The target was protein GrpE from an Acidobacteriota bacterium, possibly just one domain of it.

Target sequence: MKERQKPEEENALKNEEPSDENQPKGADDNGAAEEQTPEFLLRTLESVRKERDDYYDLLLRKQAEFDNYRKRTLRDREEARVGALMEMSKELLPVLDAAEKGLAALSADTCDPKLAGYRQGYELLLRNLRSMLEKFGVKELPALGEKFDPSVHEAVITEATDEHEEGRVLAEYRKGYTISDRLLRPAQVKVAVPTPVDSD

Starting minibinder: SSEEERREIIRVLSESMDDMKDSLPKIVDFFKEFVDDDSDFGGDPSLLFAIIMVIIQLYQQAFPAVEEIKSSS

Predicted starting complex, target first:
Amino acid sequence: MKERQKPEEENALKNEEPSDENQPKGADDNGAAEEQTPEFLLRTLESVRKERDDYYDLLLRKQAEFDNYRKRTLRDREEARVGALMEMSKELLPVLDAAEKGLAALSADTCDPKLAGYRQGYELLLRNLRSMLEKFGVKELPALGEKFDPSVHEAVITEATDEHEEGRVLAEYRKGYTISDRLLRPAQVKVAVPTPVDSD
Amino acid sequence: SSEEERREIIRVLSESMDDMKDSLPKIVDFFKEFVDDDSDFGGDPSLLFAIIMVIIQLYQQAFPAVEEIKSSS
Repeated sequence: MKERQKPEEENALKNEEPSDENQPKGADDNGAAEEQTPEFLLRTLESVRKERDDYYDLLLRKQAEFDNYRKRTLRDREEARVGALMEMSKELLPVLDAAEKGLAALSADTCDPKLAGYRQGYELLLRNLRSMLEKFGVKELPALGEKFDPSVHEAVITEATDEHEEGRVLAEYRKGYTISDRLLRPAQVKVAVPTPVDSD
Repeated sequence: SSEEERREIIRVLSESMDDMKDSLPKIVDFFKEFVDDDSDFGGDPSLLFAIIMVIIQLYQQAFPAVEEIKSSS
């Protein structure tokens, strides 16, 4: 009923006045005979074709609007999914930093055999954590020894030196990460700059 | 000295434990949103749970190491 609830403004070919309800249709034969003249039929056909073409164009526009809406909705869902995954991954990075700090502390005392078991267990757990994060596509950025790249590195300090080419990453203070080739955070690095040249 | 090195190891390891402890509630809160939000959110819930468990295990591994270093002096 919902789609045929249009007694008012129409989709059918209804511009006829209702002549009579429930009658035998003898008078309608005269109307039907006039409606069968070649000239009337041709005008009616042209009108119907015009109306059909107009509705077809409207249908095509509505279909395109729906397809555009559907594509936009799917893209918005995917963007939200990726954004949430990135946000979760960013919350894990301080844990990685803390765990690496802890492993470094346990590794500093290599002469105490009582700590070797703790160090080995800790190292295995940290390796497992990194492996789990790689399943999300989280990857560590190369930094130490690389050429500085401002798209993935943040130079937090510079060092004037002649021992290294300009722009060489000399130290890494905080690891950077990507997820599926998107930047989660840049690596924080020390970068070589040229020693100033004197006027001699 | 060996005593100063031991104190530094305890300090750094304790800071590492504190940093993990501070981060873990945020990670757990985020995991709860995954589970509660009936969406087909892209993460595998069992993988997220495993990550939380490994973080707890890292904390649990560091705690007795600190106690061992303290008791060695």

Nothing was measured in a lab: the structures were predictions, and each effect was judged from how a model rated the interface.

The first candidate was I51→R, in the binder's second helix, where isoleucine lay against the target's L92, L129, M132 and F136. Computed binding went down sharply, and the substitution was dropped. The model could no longer place the binder reliably, probably because a long, charged side chain had no partner in this hydrophobic patch.

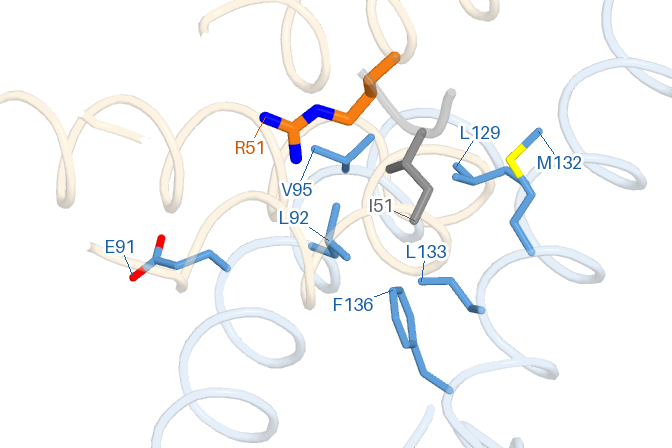
I51→R laid onto the earlier pose near L92, L129, M132 and F136, with the old side chain gray, the new one orange and target residues blue. Each close-up shows one of several predicted models, with close polar atoms joined by dashes; some don't hold up in repeat predictions, and the text doesn't count them.

L47→T shortened a residue one turn away that touched the target's M132, K135 and F136. Predicted binding was about the same, so the starting design remained the incumbent. Threonine reached only F136, suggesting that the other contacts here contributed little.

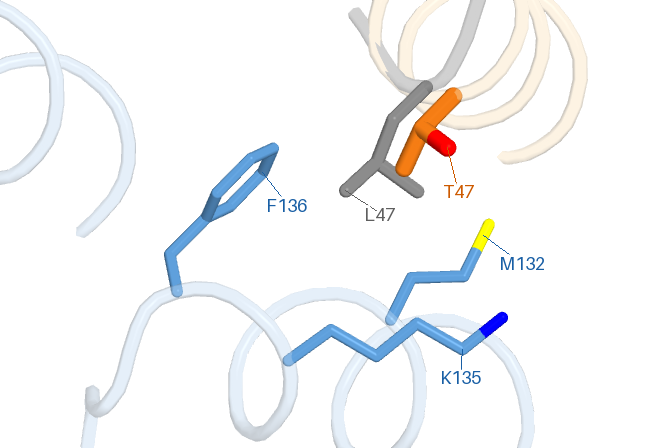
L47→T beside the target's M132, K135 and F136.

P64→D replaced a second-helix proline that rested on the target's Y118. Computed binding went up, and this candidate became the incumbent. Aspartate still touched Y118. The binder's S16 gained packing on target A98, while its Q61 lost packing and a backbone hydrogen bond with Y118. These contacts did not clearly explain the gain; removing a proline may have steadied the helix.

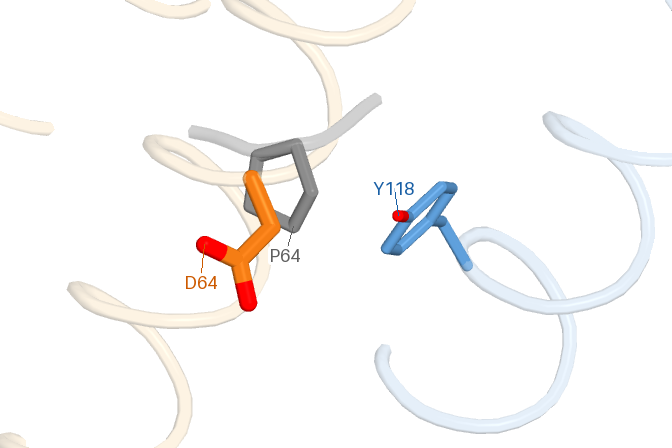
P64→D beside the target's Y118.

L48→M/I55→V altered a leucine touching the target's M88 and F136 and an isoleucine touching its V95. There was no clear predicted gain or loss, and the incumbent stayed. Both new residues kept those partners, although the pose shifted and binder I9 left target A105. Similar hydrophobic side chains apparently did the same job.

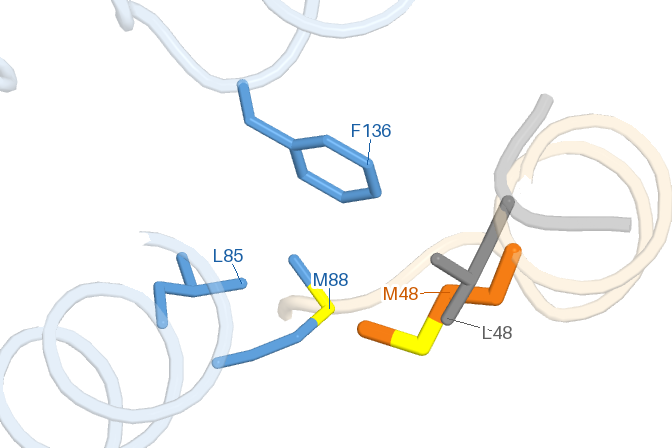
L48→M with the target's L85, M88 and F136.

D38→L changed a binder loop residue that had no consistent contact with the target. Computed binding held level, and the substitution was not kept. Leucine only grazed target R81, and in a shifted pose the binder's F41 lost target A84. The position seemed too peripheral for added hydrophobicity to help.

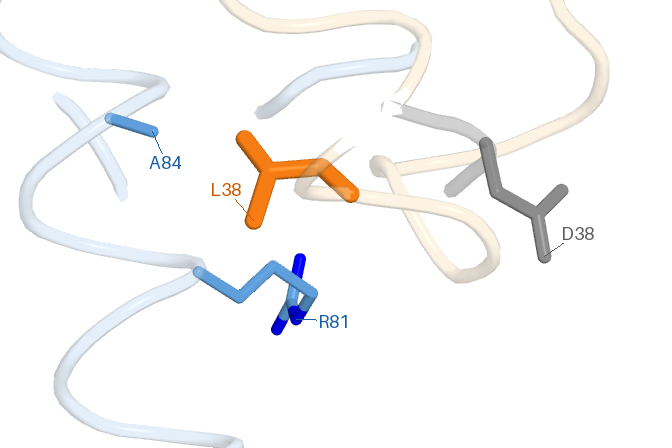
D38→L near the target's R81 and A84, with the old binder laid onto the new pose.

F30→L/L47→T combined the threonine substitution with a change in the first helix, where phenylalanine lay on the target's E87 and M88. Predicted binding was essentially unchanged, leaving the incumbent in place. L30 kept both partners and added target E91, while T47 again touched only F136. An aromatic ring appeared dispensable at position 30.

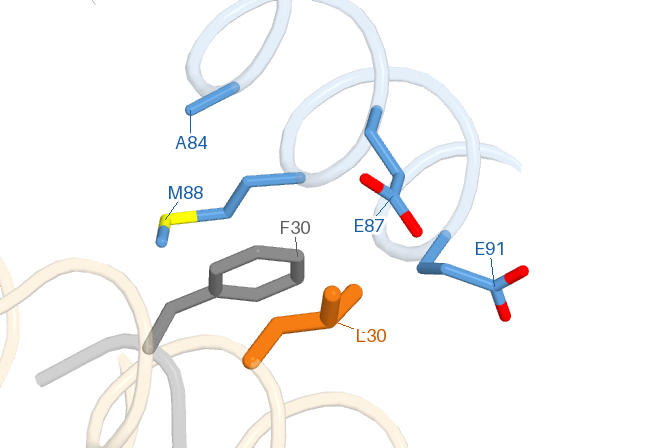
F30→L with the target's A84, E87, M88 and E91.

L58→E put an acid in place of a second-helix leucine that sat against the target's Y122 and L125. The predicted loss was large, and the candidate was discarded. No dependable pose emerged, most likely because burying a carboxylate among these side chains meant stripping away its water without compensation.

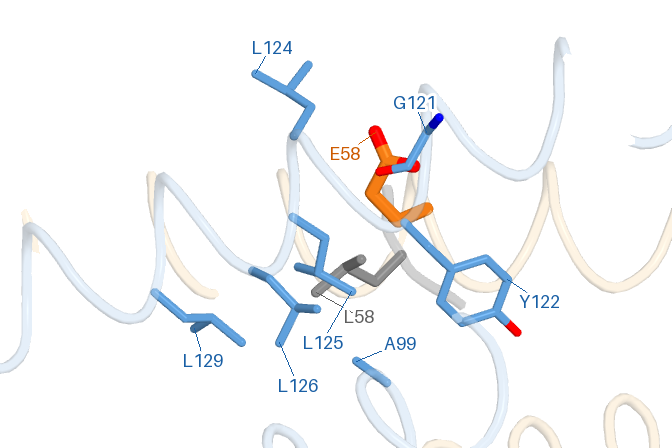
L58→E among the target's A99, Y122, L125, L126 and L129.

F30→Y/I55→L changed the binder's contacts with the target's E87 and M88, and with V95, respectively. Predicted binding was weaker, so neither substitution was carried forward. Y30 added target E91, L55 added L129, and the binder's F34 reached L85. The added contacts did not account for the loss, and neither substitution could be blamed alone.

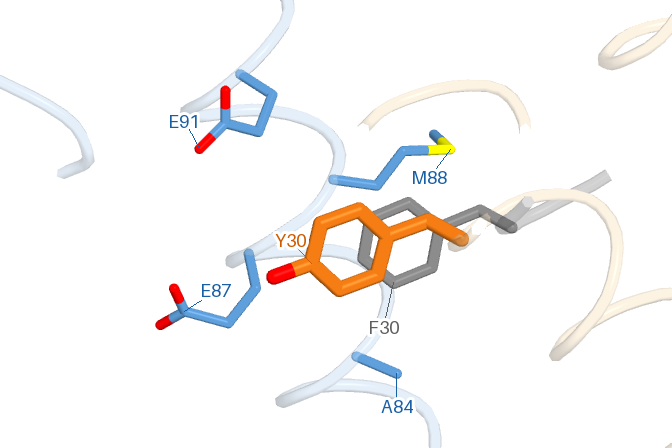
F30→Y with the target's A84, E87, M88 and E91.

I27→L exchanged isomers at a first-helix position touching the target's E91 and L92. Computed binding barely moved, and the incumbent stood. Leucine kept both partners. Elsewhere, binder I55 gained target L129, while I9 lost A105 and S16 lost a hydrogen bond to Y122. Either branching pattern seemed to fit.

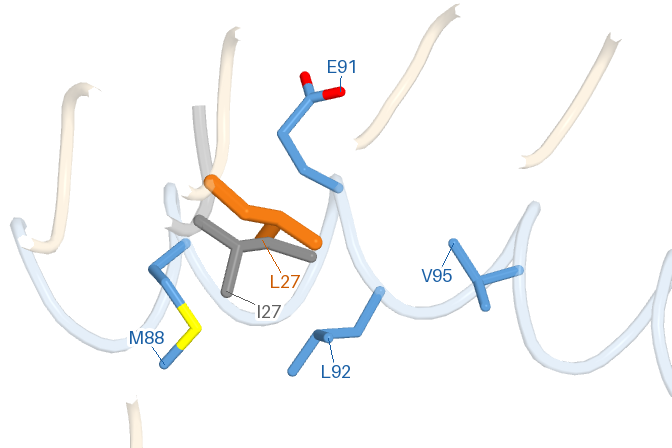
I27→L with the target's M88, E91, L92 and V95.

L47→Y/E68→Q replaced the leucine on the target's M132, K135 and F136 and a glutamate lying against its K114 and Y118. The pair made no clear difference to predicted binding and was set aside. As the pose shifted, Y47 kept the packing and hydrogen-bonded to the M132 backbone, and Q68 added target L115. Binder I51 lost target L129 and F41 lost A84, so gains and losses may have cancelled.

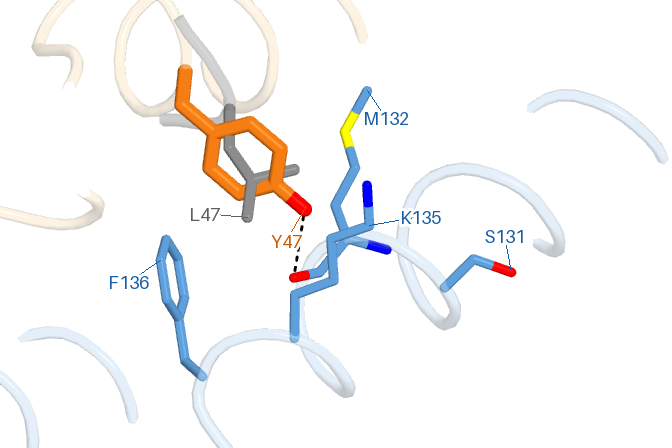
L47→Y with the target's S131, M132, K135 and F136.

L48→F/S72→R enlarged both the leucine on the target's M88 and F136 and a serine near the binder's C-terminus that had no stable contact. Computed binding stayed about level, as did the choice of incumbent. F48 kept the same partners. R72 formed a salt bridge with target D112 but also approached the positively charged K114, which may have offset the attraction.

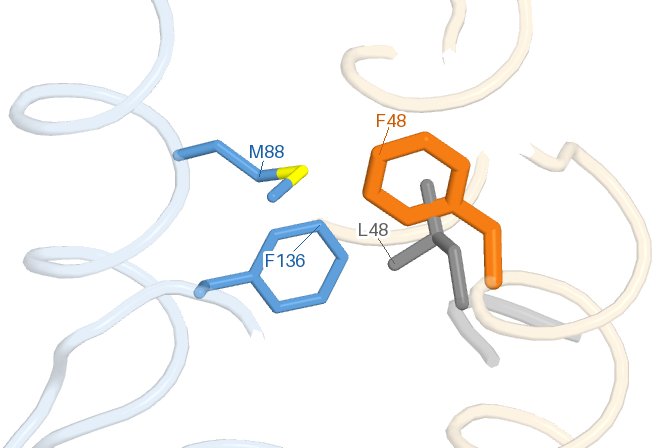
L48→F with the target's M88 and F136.

I51→V/L58→Q trimmed the isoleucine then touching the target's L129, M132 and F136, and made the leucine on Y122 and L125 polar. Computed binding went down, and the pair was dropped. V51 retained only M132. Q58 kept its partners, added target A99 and hydrogen-bonded to the backbone of Y122 and L126. Thinner packing, a buried amide or both could have caused the loss.

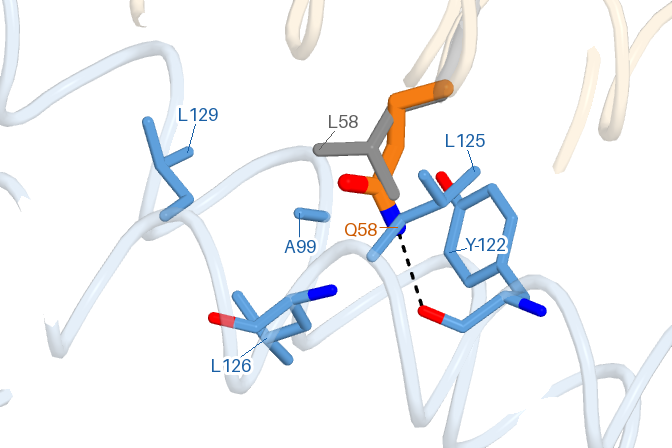
L58→Q with the target's A99, Y122, L125, L126 and L129.

F30→V/E68→Y replaced the phenylalanine on the target's E87 and M88 and the glutamate on its K114 and Y118. Predicted binding was stronger, and the candidate, which still carried D64, became the incumbent. In a shifted pose, V30 touched M88 and E91, while Y68 kept its partners and added packing and a hydrogen bond with target D112. Binder R6 formed a salt bridge with D112, and F31 settled onto target M88 and L92, although S16 and I51 lost some contacts. The smaller valine may have let the helix reseat, and tyrosine may have secured the D112 loop, but neither was tested alone.

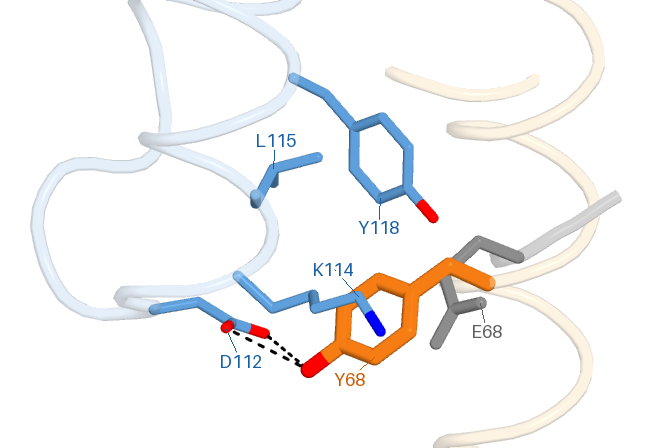
E68→Y with the target's D112, K114, L115 and Y118.

S16→R/A65→D introduced charges at a first-helix serine hydrogen-bonded to the backbone of target A98 and at an alanine touching target Y118. The result was a large predicted loss, and the incumbent was retained. R16 lay on A98 and K101 without the hydrogen bond, and D65 sat against the target's L106 and Y118. Binder I9 and L13 lost target A105, and V12 lost K101. Arginine may have pushed the helix away, though aspartate in hydrophobic surroundings could also have contributed.

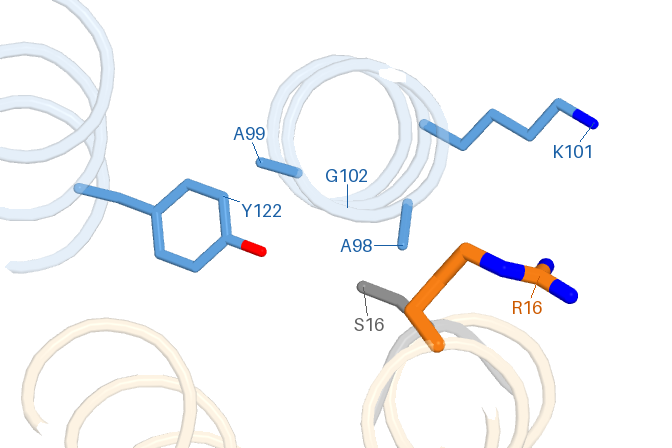
S16→R with the target's A98, A99, K101, G102 and Y122.

Q61→V replaced a glutamine that, in the incumbent, touched the target's Y122 and hydrogen-bonded to the Y118 backbone. Predicted binding was much the same, and glutamine was kept. Valine packed against both tyrosines, which apparently made up for the missing hydrogen bond.

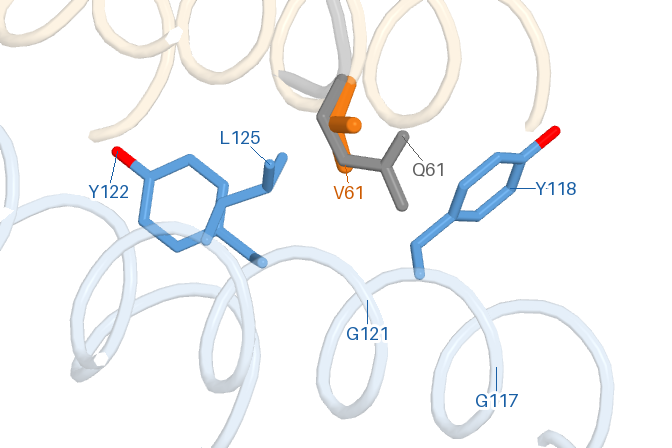
Q61→V with the target's G117, Y118, G121, Y122 and L125.

S16→L changed only the serine bonded to the target's A98 backbone. Computed binding went down steeply, and the substitution was discarded. Leucine touched target A98, A99 and Y122 but could not form the hydrogen bond. Binder L13 lost target A105, M20 lost A98, and D19 lost its salt bridge with K101, while binder E5 came near the like-charged target D109. The added bulk probably disturbed a closely fitted stretch of helix.

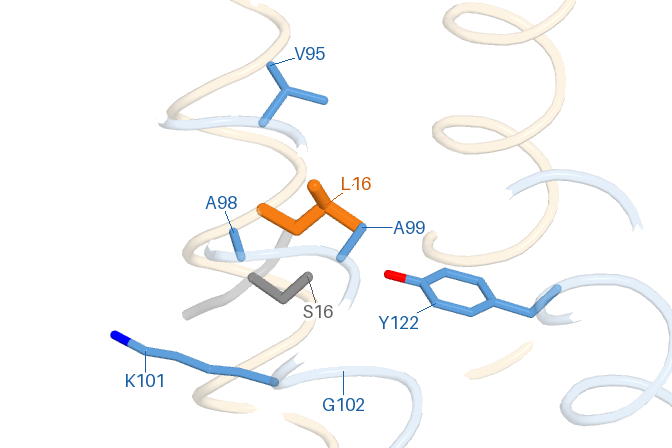
S16→L with the target's V95, A98, A99, K101, G102 and Y122.

S16→W put an indole ring in place of the same serine and its bond to target A98. Predicted binding was weaker, and the incumbent stayed. Tryptophan lay on the target's A98 and A99 and hydrogen-bonded to the V95 backbone. Binder L13 again lost A105, and both E15 and D19 lost their salt bridges with target K101. Crowding was again the likely cause. The replacement hydrogen bond may explain why this larger residue cost less than leucine.

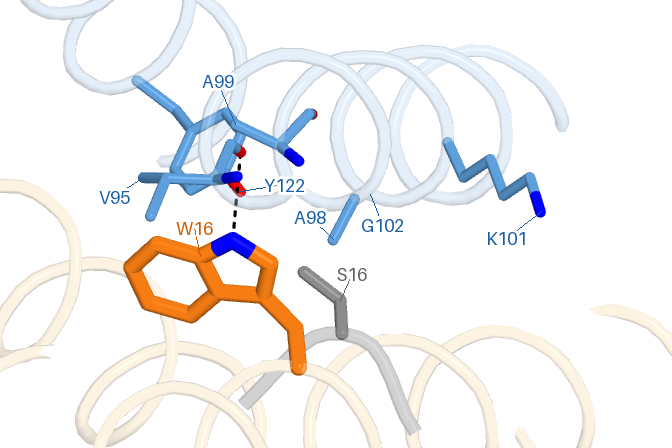
S16→W with the target's V95, A98, A99, K101, G102 and Y122.

The best design overall carried F30→V/P64→D/E68→Y. Its interface was modelled with confidence, and its predicted binding was stronger than that of the starting design.

Final sequence: SSEEERREIIRVLSESMDDMKDSLPKIVDVFKEFVDDDSDFGGDPSLLFAIIMVIIQLYQQAFDAVEYIKSSS

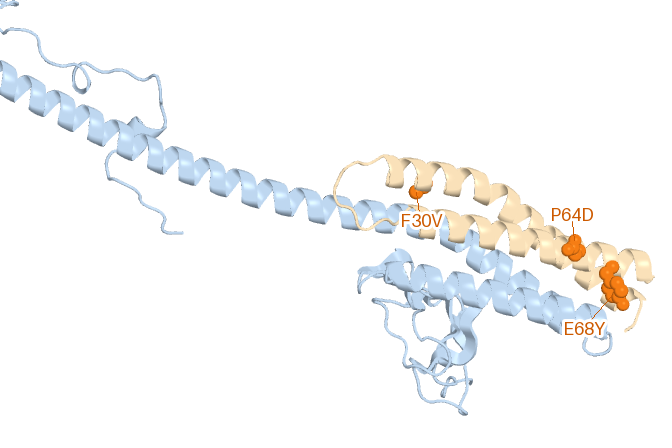
The final complex, with the target pale blue, the binder pale orange and the side chains of V30, D64 and Y68 as orange spheres.

The predictions favored a hydrophobic core on the binder's second helix, with I51 against the target's M132 and F136 and L58 against its Y122, L125 and L126. A charge at either position gave a large predicted loss, and even the milder valine and glutamine pair was disfavored. On the first helix they favored a small serine at position 16, bonded to the target's A98 backbone. Every candidate with a bulkier residue there had weaker predicted binding and lost neighboring contacts with target A105 and K101.

Toward the binder's C-terminus, the predictions favored aspartate over proline at position 64, beside target Y118. They also favored tyrosine at 68, reaching target D112, when paired with valine at 30, next to target M88. Binder positions 27, 38, 47, 48 and 61 tolerated the substitutions tried, with no predicted gain. Extra contacts alone were a poor guide: the modelled target preferred a binder that kept charges out of its hydrophobic patches and bulk away from A98.